Sequence changes in a minibinder against a bacterial mitomycin resistance protein

The target is a mitomycin resistance protein from bacteria, and the sequence used may be one domain of it: MPVAKPESRRLQDLVSVGPAIEAAFHELGIFEVKALIGQDADRLFKRLCQQRRERIDICCRDVFAAAIAQAEDPELPEEARQWWWWSRRRKANQA

The 64-residue binder starts as: SSLSFYFSEKFLKLFREKFSPEIIKRFIEVFELDSEEEVVRYYYFLKANGNKKSLEEMERKALQ

A model of the two together, with the target as the first chain:
């Protein structure tokens, strides 16, 4: 029996998303998991840096990438939910 | 702010007191990080930002 599943996850239910990352999402106007769908991690990171007028650790960008991927695919493999997976992808794209 | 964590000699000293050189090498290798500085940055970033599960997983994976 197929069952439509509404989005039941809160932002902090996402792997790697803690209170500080949730606060950052709120500052960017993102208040629920669904709002992450279609977002771009680099754009969100740049906006946050501009809004706060400070250097933010690149770890934040990797967590944003992990969070977006999880929002877009509730069945995302465990390895791709982790910040270090996205750190590796970021570095590979820079090479 | 809590997201503006930076590497410092203080955090390097604390990290080295907590983990042996062998374990620090494993952090670098397992997570394909560029340096001990990067390990310290991610470790204390996760700790300061309340990512307990992520921090525990980072430790678990490095100690395996």
């Amino acid at each position: 029996m197929p069952v439509a599943k509404p989005e039941s996850r809160r932002l902090q239910d996402l792997v790697s998303v803690g209170p500080a990352i949730e606060a950052a999402f709120h500052e960017l106007g993102i208040f629920e998991v669904k709002a992450l769908i279609g977002q771009d991690a680099d754009r969100l990171f740049k906006r946050l840096c501009q809004q706060r007028r400070e250097r933010i650790d690149i770890c934040c960008r990797d967590v944003f990438a992990a969070a977006i991927a999880q929002a877009e695919d509730p069945e995302l493999p465990e390895e791709a939910r982790q910040w270090w997976w996205w750190s590796r992808r970021r570095k590979a794209n820079q090479a | 702010s809590s997201l503006s964590f930076y590497f410092s000699e203080k955090f390097l000293k604390l990290f080295r007191e907590k983990f042996s050189p062998e374990i620090i090498k494993r952090f670098i290798e397992v997570f394909e990080l560029d340096s001990e500085e990067e390990v310290v940055r991610y470790y204390y970033f996760l700790k300061a930002n309340g990512n307990k599960k992520s921090l525990e997983e980072m430790e678990r994976k490095a100690l395996q």

The site spans three stretches of the target. Ser16 lies in a loop leading to helical Ala20 and Ile21. A charged loop from Glu54 to Asp57 runs into a helix bearing Cys59 and Cys60. Another helix presents Trp83 and Trp84, followed by basic Arg88 and Lys91.

All structures and effects of mutations here are inferred from computational predictions, and none is measured. Each variant is built on and compared with the reference, the best design up to that point.

Adding p.Tyr42Val/p.Asn49Ala to the binder should make binding tighter. In the binder's third helix, Val42 keeps the tyrosine's packing against the target's Cys59 and Trp83 but gives up its hydrogen bonds to Asp62, Ser87 and Arg90. Ala49 trades packing on the target's Ala20 for a backbone hydrogen bond. The binder's Phe5 also gains contact with the target's Arg55, and its Glu32 backbone with Lys91. Smaller side chains may let the binder seat better, though neither mutation can be credited alone. This variant becomes the reference.

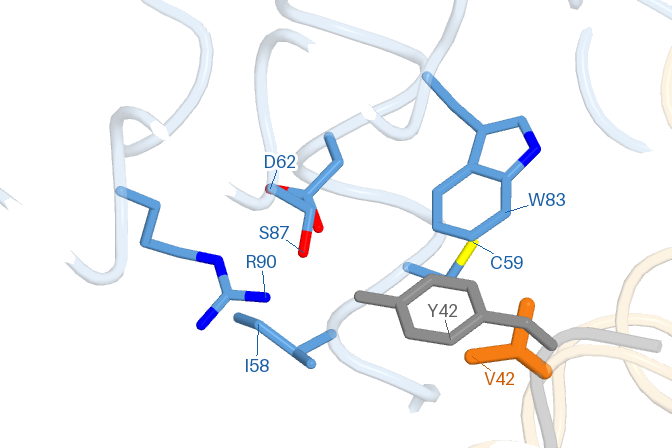
The p.Tyr42Val mutation, old side chain in gray and new in orange, with target residues including Cys59 and Trp83 in blue. Dashes in these pictures mark polar contacts in a single prediction; only those that persist from model to model count as bonds in the text.

Bearing p.Phe31Arg, the binder is predicted to bind much less strongly. Arginine in this second-helix position still lies against the target's Trp84, but the backbone hydrogen bonds from the binder's Leu3 and Ala49 disappear. A flexible, charged chain is probably a poor substitute for a ring beside tryptophan.

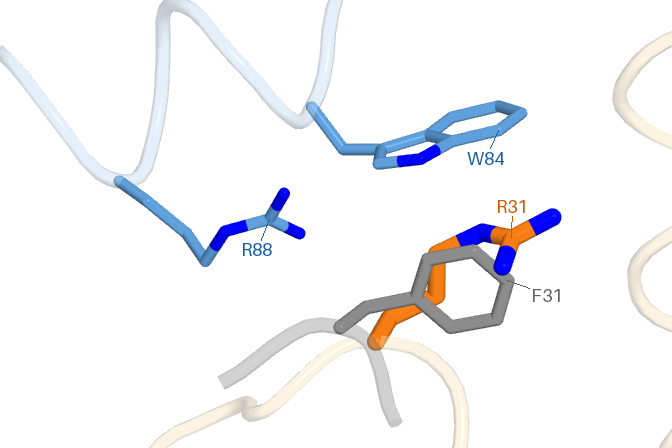
The p.Phe31Arg mutation with the target's Trp84 and Arg88.

Modelled next, p.Leu33Ile hurts binding. The binder's loop leucine rests on the target's Trp83, whereas isoleucine only grazes it, and neighboring Glu32 loses its backbone bond to the target's Lys91. Branching closer to the backbone seems to cost the reach needed here.

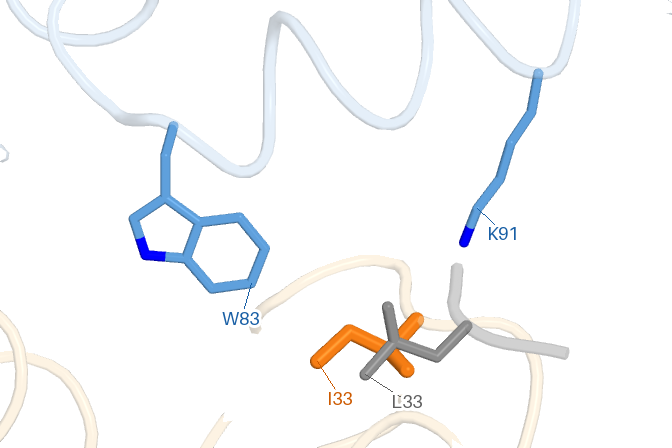
The p.Leu33Ile mutation with the target's Trp83 and Lys91.

The binder bearing p.Val42Glu is expected to engage the target far less tightly than the reference does. Glutamate still touches the target's Cys59 and Trp83, but the contacts that Phe5, Ala49 and the Glu32 backbone gained earlier are lost. Burying a carboxylate against these nonpolar side chains is likely costly.

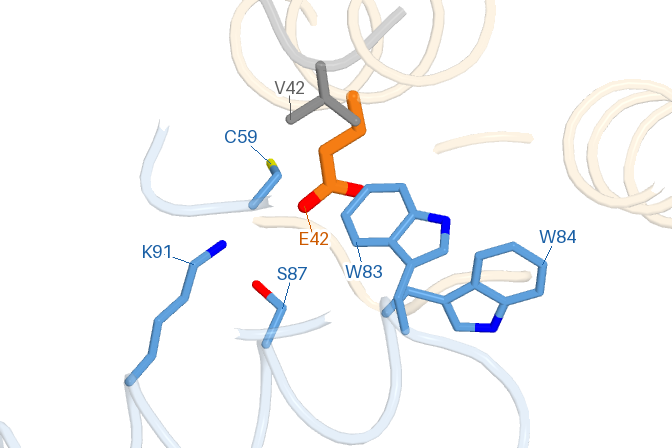
The p.Val42Glu mutation among target residues including Cys59, Trp83 and Ser87.

Set against the reference, p.Phe5Tyr/p.Glu32Asp/p.Asp34Phe is predicted to bind more weakly. The binder's Tyr5 preserves packing on the target's Arg55. The shorter Asp32 still touches the target's Arg88 but loses the salt bridge, along with its backbone bond to Lys91, while Phe34 replaces a salt bridge to Lys91 with packing. The lost charge pairs are the likeliest cause.

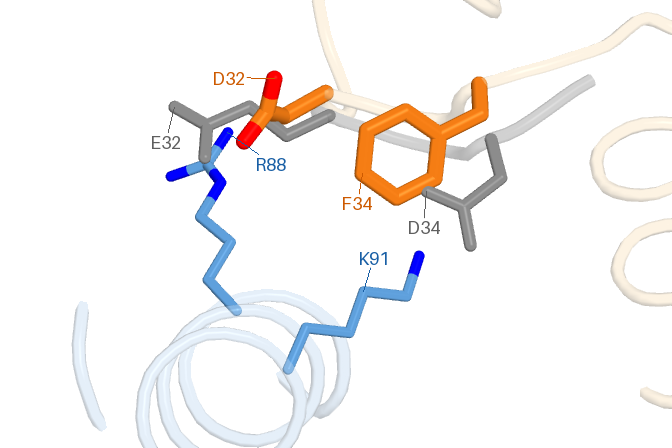
The p.Glu32Asp/p.Asp34Phe mutations with the target's Arg88 and Lys91.

In predicted binding, p.Glu32Lys/p.Asp34Glu/p.Phe45Ile makes the binder far inferior to the reference. No reliable complex emerges, so only the old contacts offer clues. Lysine puts a positive charge where the binder paired with the target's Arg88, and isoleucine removes the ring that covered the target's Asp57, Cys59 and Cys60. Either could outweigh the conservative change at position 34.

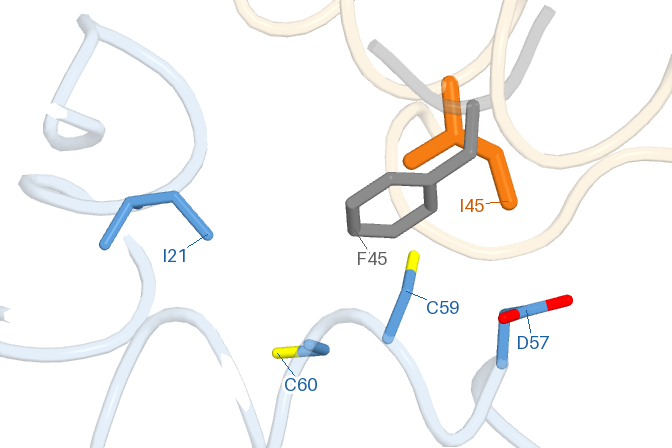
The p.Phe45Ile mutation with the target's Ile21, Asp57, Cys59 and Cys60.

Adding p.Leu3Met/p.Phe31Asn/p.Lys61Tyr should make binding much weaker. The binder's placement becomes uncertain. In the reference, its Leu3 sits against the target's Ala20 and Ile21, while its Phe31 and Lys61 both lean on Trp84. A small polar residue at 31 is a reasonable suspect, given the arginine result.

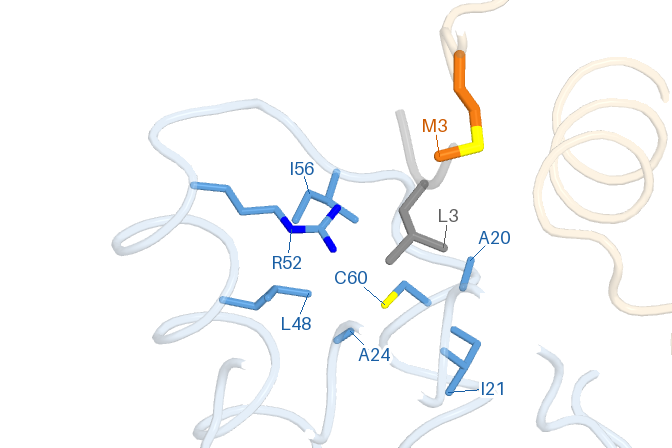
The p.Leu3Met mutation, laid onto the earlier design's pose, near the target's Ala20, Ile21 and Ile56.

With p.Ser1Asp/p.Phe31Lys/p.Asn51Gln, the binder is expected to bind far less strongly. Again there is no trustworthy pose. The binder's Ser1 had hydrogen-bonded to the target's Arg52 and Glu54, and its Asn51 to the backbone of Ser16. Loss of the Phe31 ring is a recurring feature, although the other mutations may contribute.

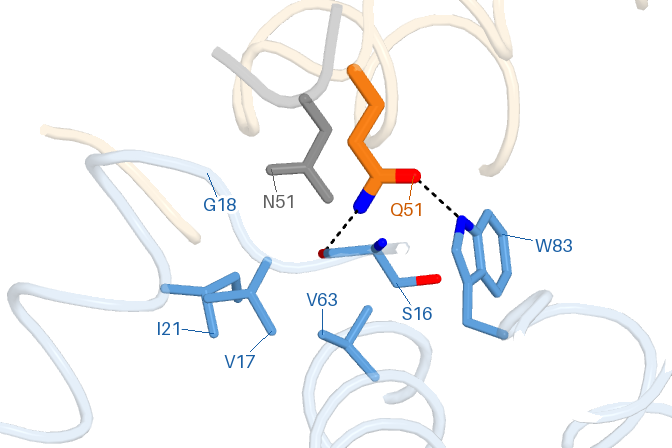
The p.Asn51Gln mutation near the target's Ser16, Val17 and Gly18.

In the computed comparison, p.Phe45Lys/p.Leu46Asp hurts binding severely. The complex cannot be modelled with confidence. These neighbors on the binder's third helix covered the target's Cys59, Cys60 and Trp83, and charging both presumably dismantles the hydrophobic center of the interface.

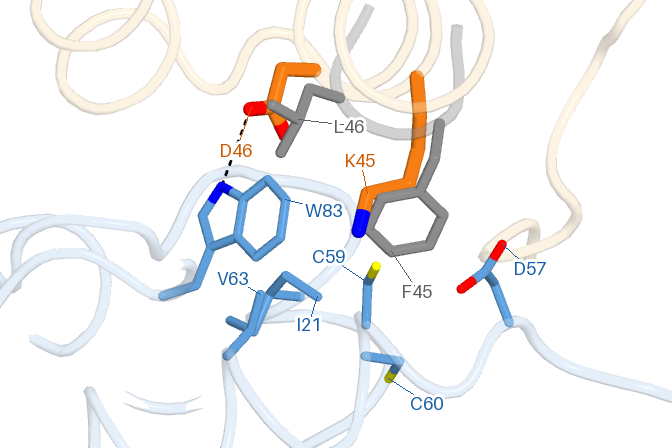
The p.Phe45Lys/p.Leu46Asp mutations with target residues including Cys59, Cys60 and Trp83.

The binder bearing p.Ser4Ile/p.Phe31Leu is predicted to engage the target much less tightly than the reference does. Ile4, like serine, only brushes the target's Glu54, Arg55 and Asp57, and Leu31 still meets Trp84. Elsewhere, the binder's Met58 leaves the target's Trp83 and the Glu32 backbone bond is lost. These modest shifts do not fully explain so large a drop.

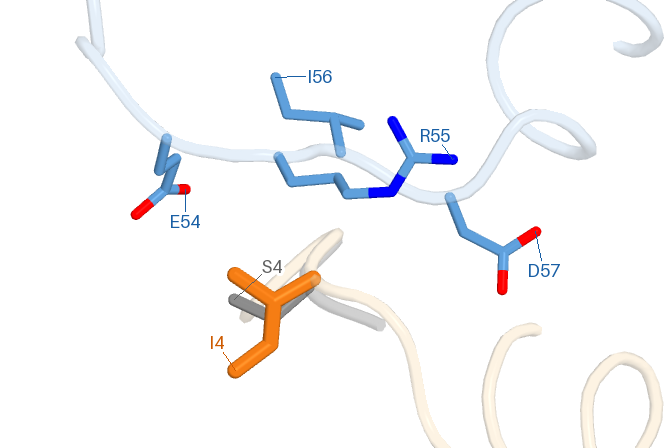
The p.Ser4Ile mutation beside the target's loop from Glu54 to Asp57.

Between p.Phe5Asp/p.Ser54Thr/p.Glu57Thr and the reference, predicted binding is about the same. The binder's Asp5 gives up packing on the target's Arg55 and sits near the like charge of Asp57. In the binder's fourth helix, Thr54 remains peripheral and Thr57 draws away from the target's Trp84, which Met58 now contacts. These positions may be tolerant, or the effects may cancel. The reference is unchanged.

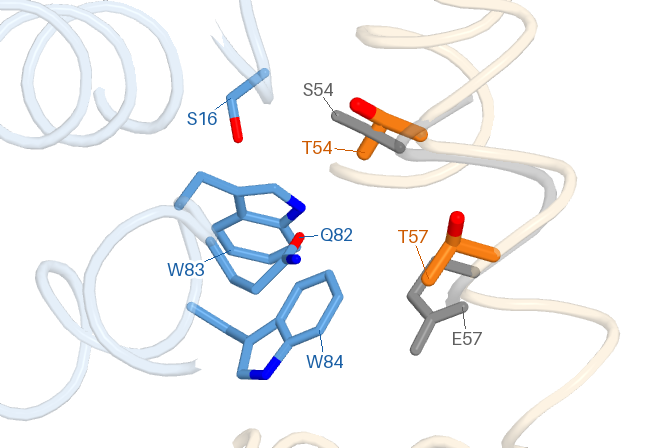
The p.Ser54Thr/p.Glu57Thr mutations near the target's Ser16, Trp83 and Trp84.

For binding the target, p.Asn51Ser is predicted to make the binder superior to the reference. Serine keeps this binder loop's hydrogen bond to the backbone of the target's Ser16 and adds packing against it. The binder's Ser54 now also bonds to and packs against that residue. The shorter side chain apparently allows a closer approach, and this variant becomes the reference.

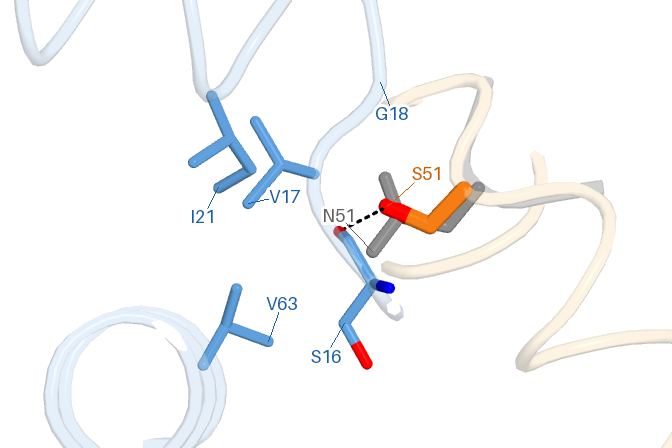
The p.Asn51Ser mutation with target residues including Ser16, Gly18 and Ile21.

Adding p.Glu32Arg/p.Asp34Leu should weaken binding greatly. No dependable pose is found. The binder loses the acids that paired with the target's Arg88 and Lys91, and the new arginine would probably be repelled by that basic patch.

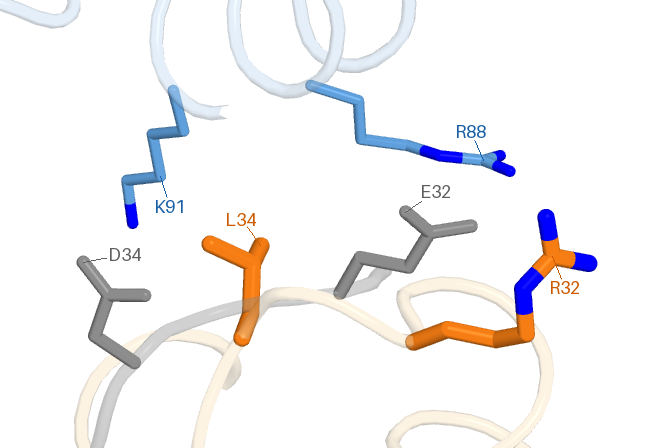
The p.Glu32Arg/p.Asp34Leu mutations with the target's Arg88 and Lys91.

Bearing p.Leu3Val/p.Asp34Gln, the binder is modelled as binding much less strongly. Val3 touches the target's Ala20 and Ile56 but no longer reaches Ile21 or makes the backbone bond to Asp57. Neutral Gln34 has no lasting target contact in place of the salt bridge to Lys91. Separate anchors loosen together, so their shares of the loss are unknown.

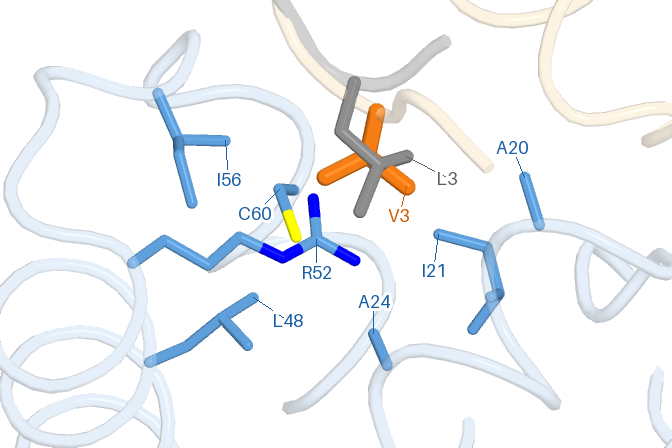
The p.Leu3Val mutation among target residues including Ala20, Ile21 and Ile56.

According to the prediction, p.Ser2Pro/p.Ser4Gly/p.Lys47Ala helps binding. The binder's Pro2 packs against the target's Ala20, which serine hardly reached, and Gly4 takes over from Leu3 the backbone hydrogen bond to the target's Asp57. Position 47 has no stable target contact either way, while the binder's Phe31 gains packing on the target's Trp83. Proline's rigidity and glycine's backbone freedom may together fit the N-terminal loop to the surface. All three mutations pass into the new reference.

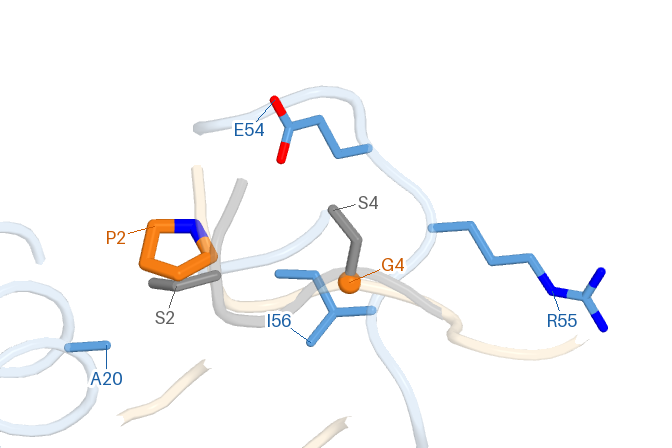
The p.Ser2Pro/p.Ser4Gly mutations with the target's Ala20, Glu54, Arg55 and Ile56.

The binder bearing p.Phe5Val/p.Leu33Ile is expected to engage the target less tightly than the reference does. Val5 keeps contact with the target's Asp57 but loses Arg55, and the backbone bond to Asp57 reverts from the binder's Gly4 to Leu3. Ile33 again falls short of the target's Trp83, and Phe31 leaves it too. Since p.Leu33Ile was unfavorable alone, it probably accounts for some of the loss.

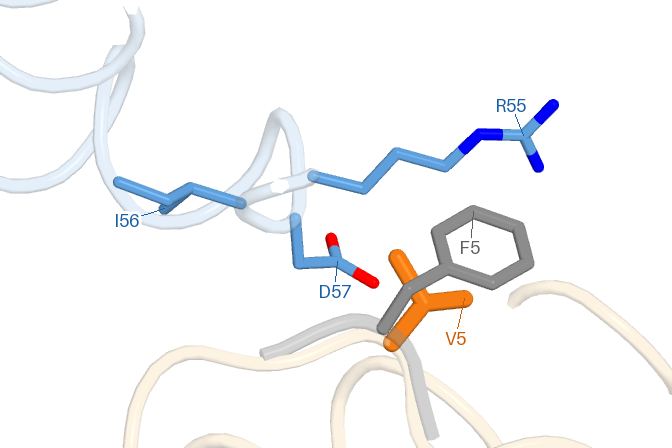
The p.Phe5Val mutation with the target's Arg55, Ile56 and Asp57.

Compared with the reference, p.Met58Tyr is predicted to bind far more weakly. Tyrosine on the binder's fourth helix still contacts the target's Trp83, but the binder's Phe31 and Leu33 no longer do, and Gly4 loses its backbone bond. The rigid ring may crowd a space that flexible methionine shares with its neighbors.

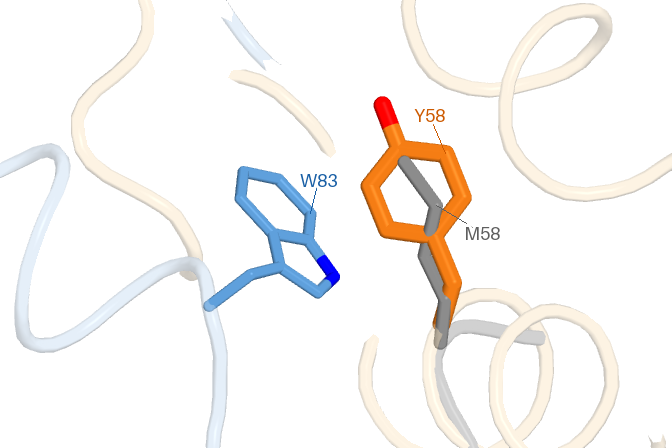
The p.Met58Tyr mutation with the target's Trp83.

The best design overall carries p.Ser2Pro/p.Ser4Gly/p.Tyr42Val/p.Lys47Ala/p.Asn49Ala/p.Asn51Ser. Its interface is confidently modelled, and its predicted binding is far better than that of the starting design.

Its sequence is: SPLGFYFSEKFLKLFREKFSPEIIKRFIEVFELDSEEEVVRVYYFLAAAGSKKSLEEMERKALQ

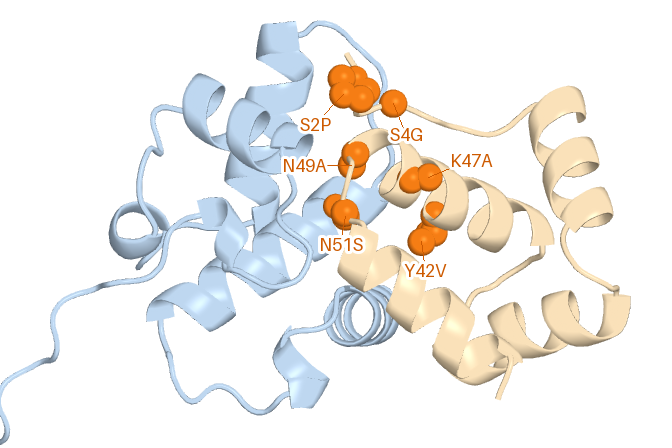
The whole final complex, with the target in pale blue, the binder in pale orange and side chains that differ from the start as orange spheres.

The predictions favor a closely fitted hydrophobic center. The target's Trp83 and Trp84 are covered by the binder's Phe31, Leu33, Val42, Leu46 and Met58, while Phe45 spans the target's Ile21, Asp57, Cys59 and Cys60. Shape appears to matter as much as hydrophobicity, with an aromatic ring preferred at 31, leucine over isoleucine at 33 and methionine over tyrosine at 58. Charge is best avoided at 31 and 42, and probably at 45 and 46.

Around that center, the predictions favor keeping the binder's acidic Glu32, Asp34 and Glu38 opposite the target's Arg88 and Lys91, and its Arg41 opposite the target's Asp57. Variants that neutralize or reverse the charges at 32 and 34 fare poorly, though always with more than one mutation present. At the edges, the favored binder keeps Leu3 on the target's Ala20 and Ile21 and otherwise uses compact residues, with Pro2 and Ala49 at Ala20, Gly4 at Asp57 and Ser51 at Ser16, which appear to let the backbones come close enough to hydrogen-bond.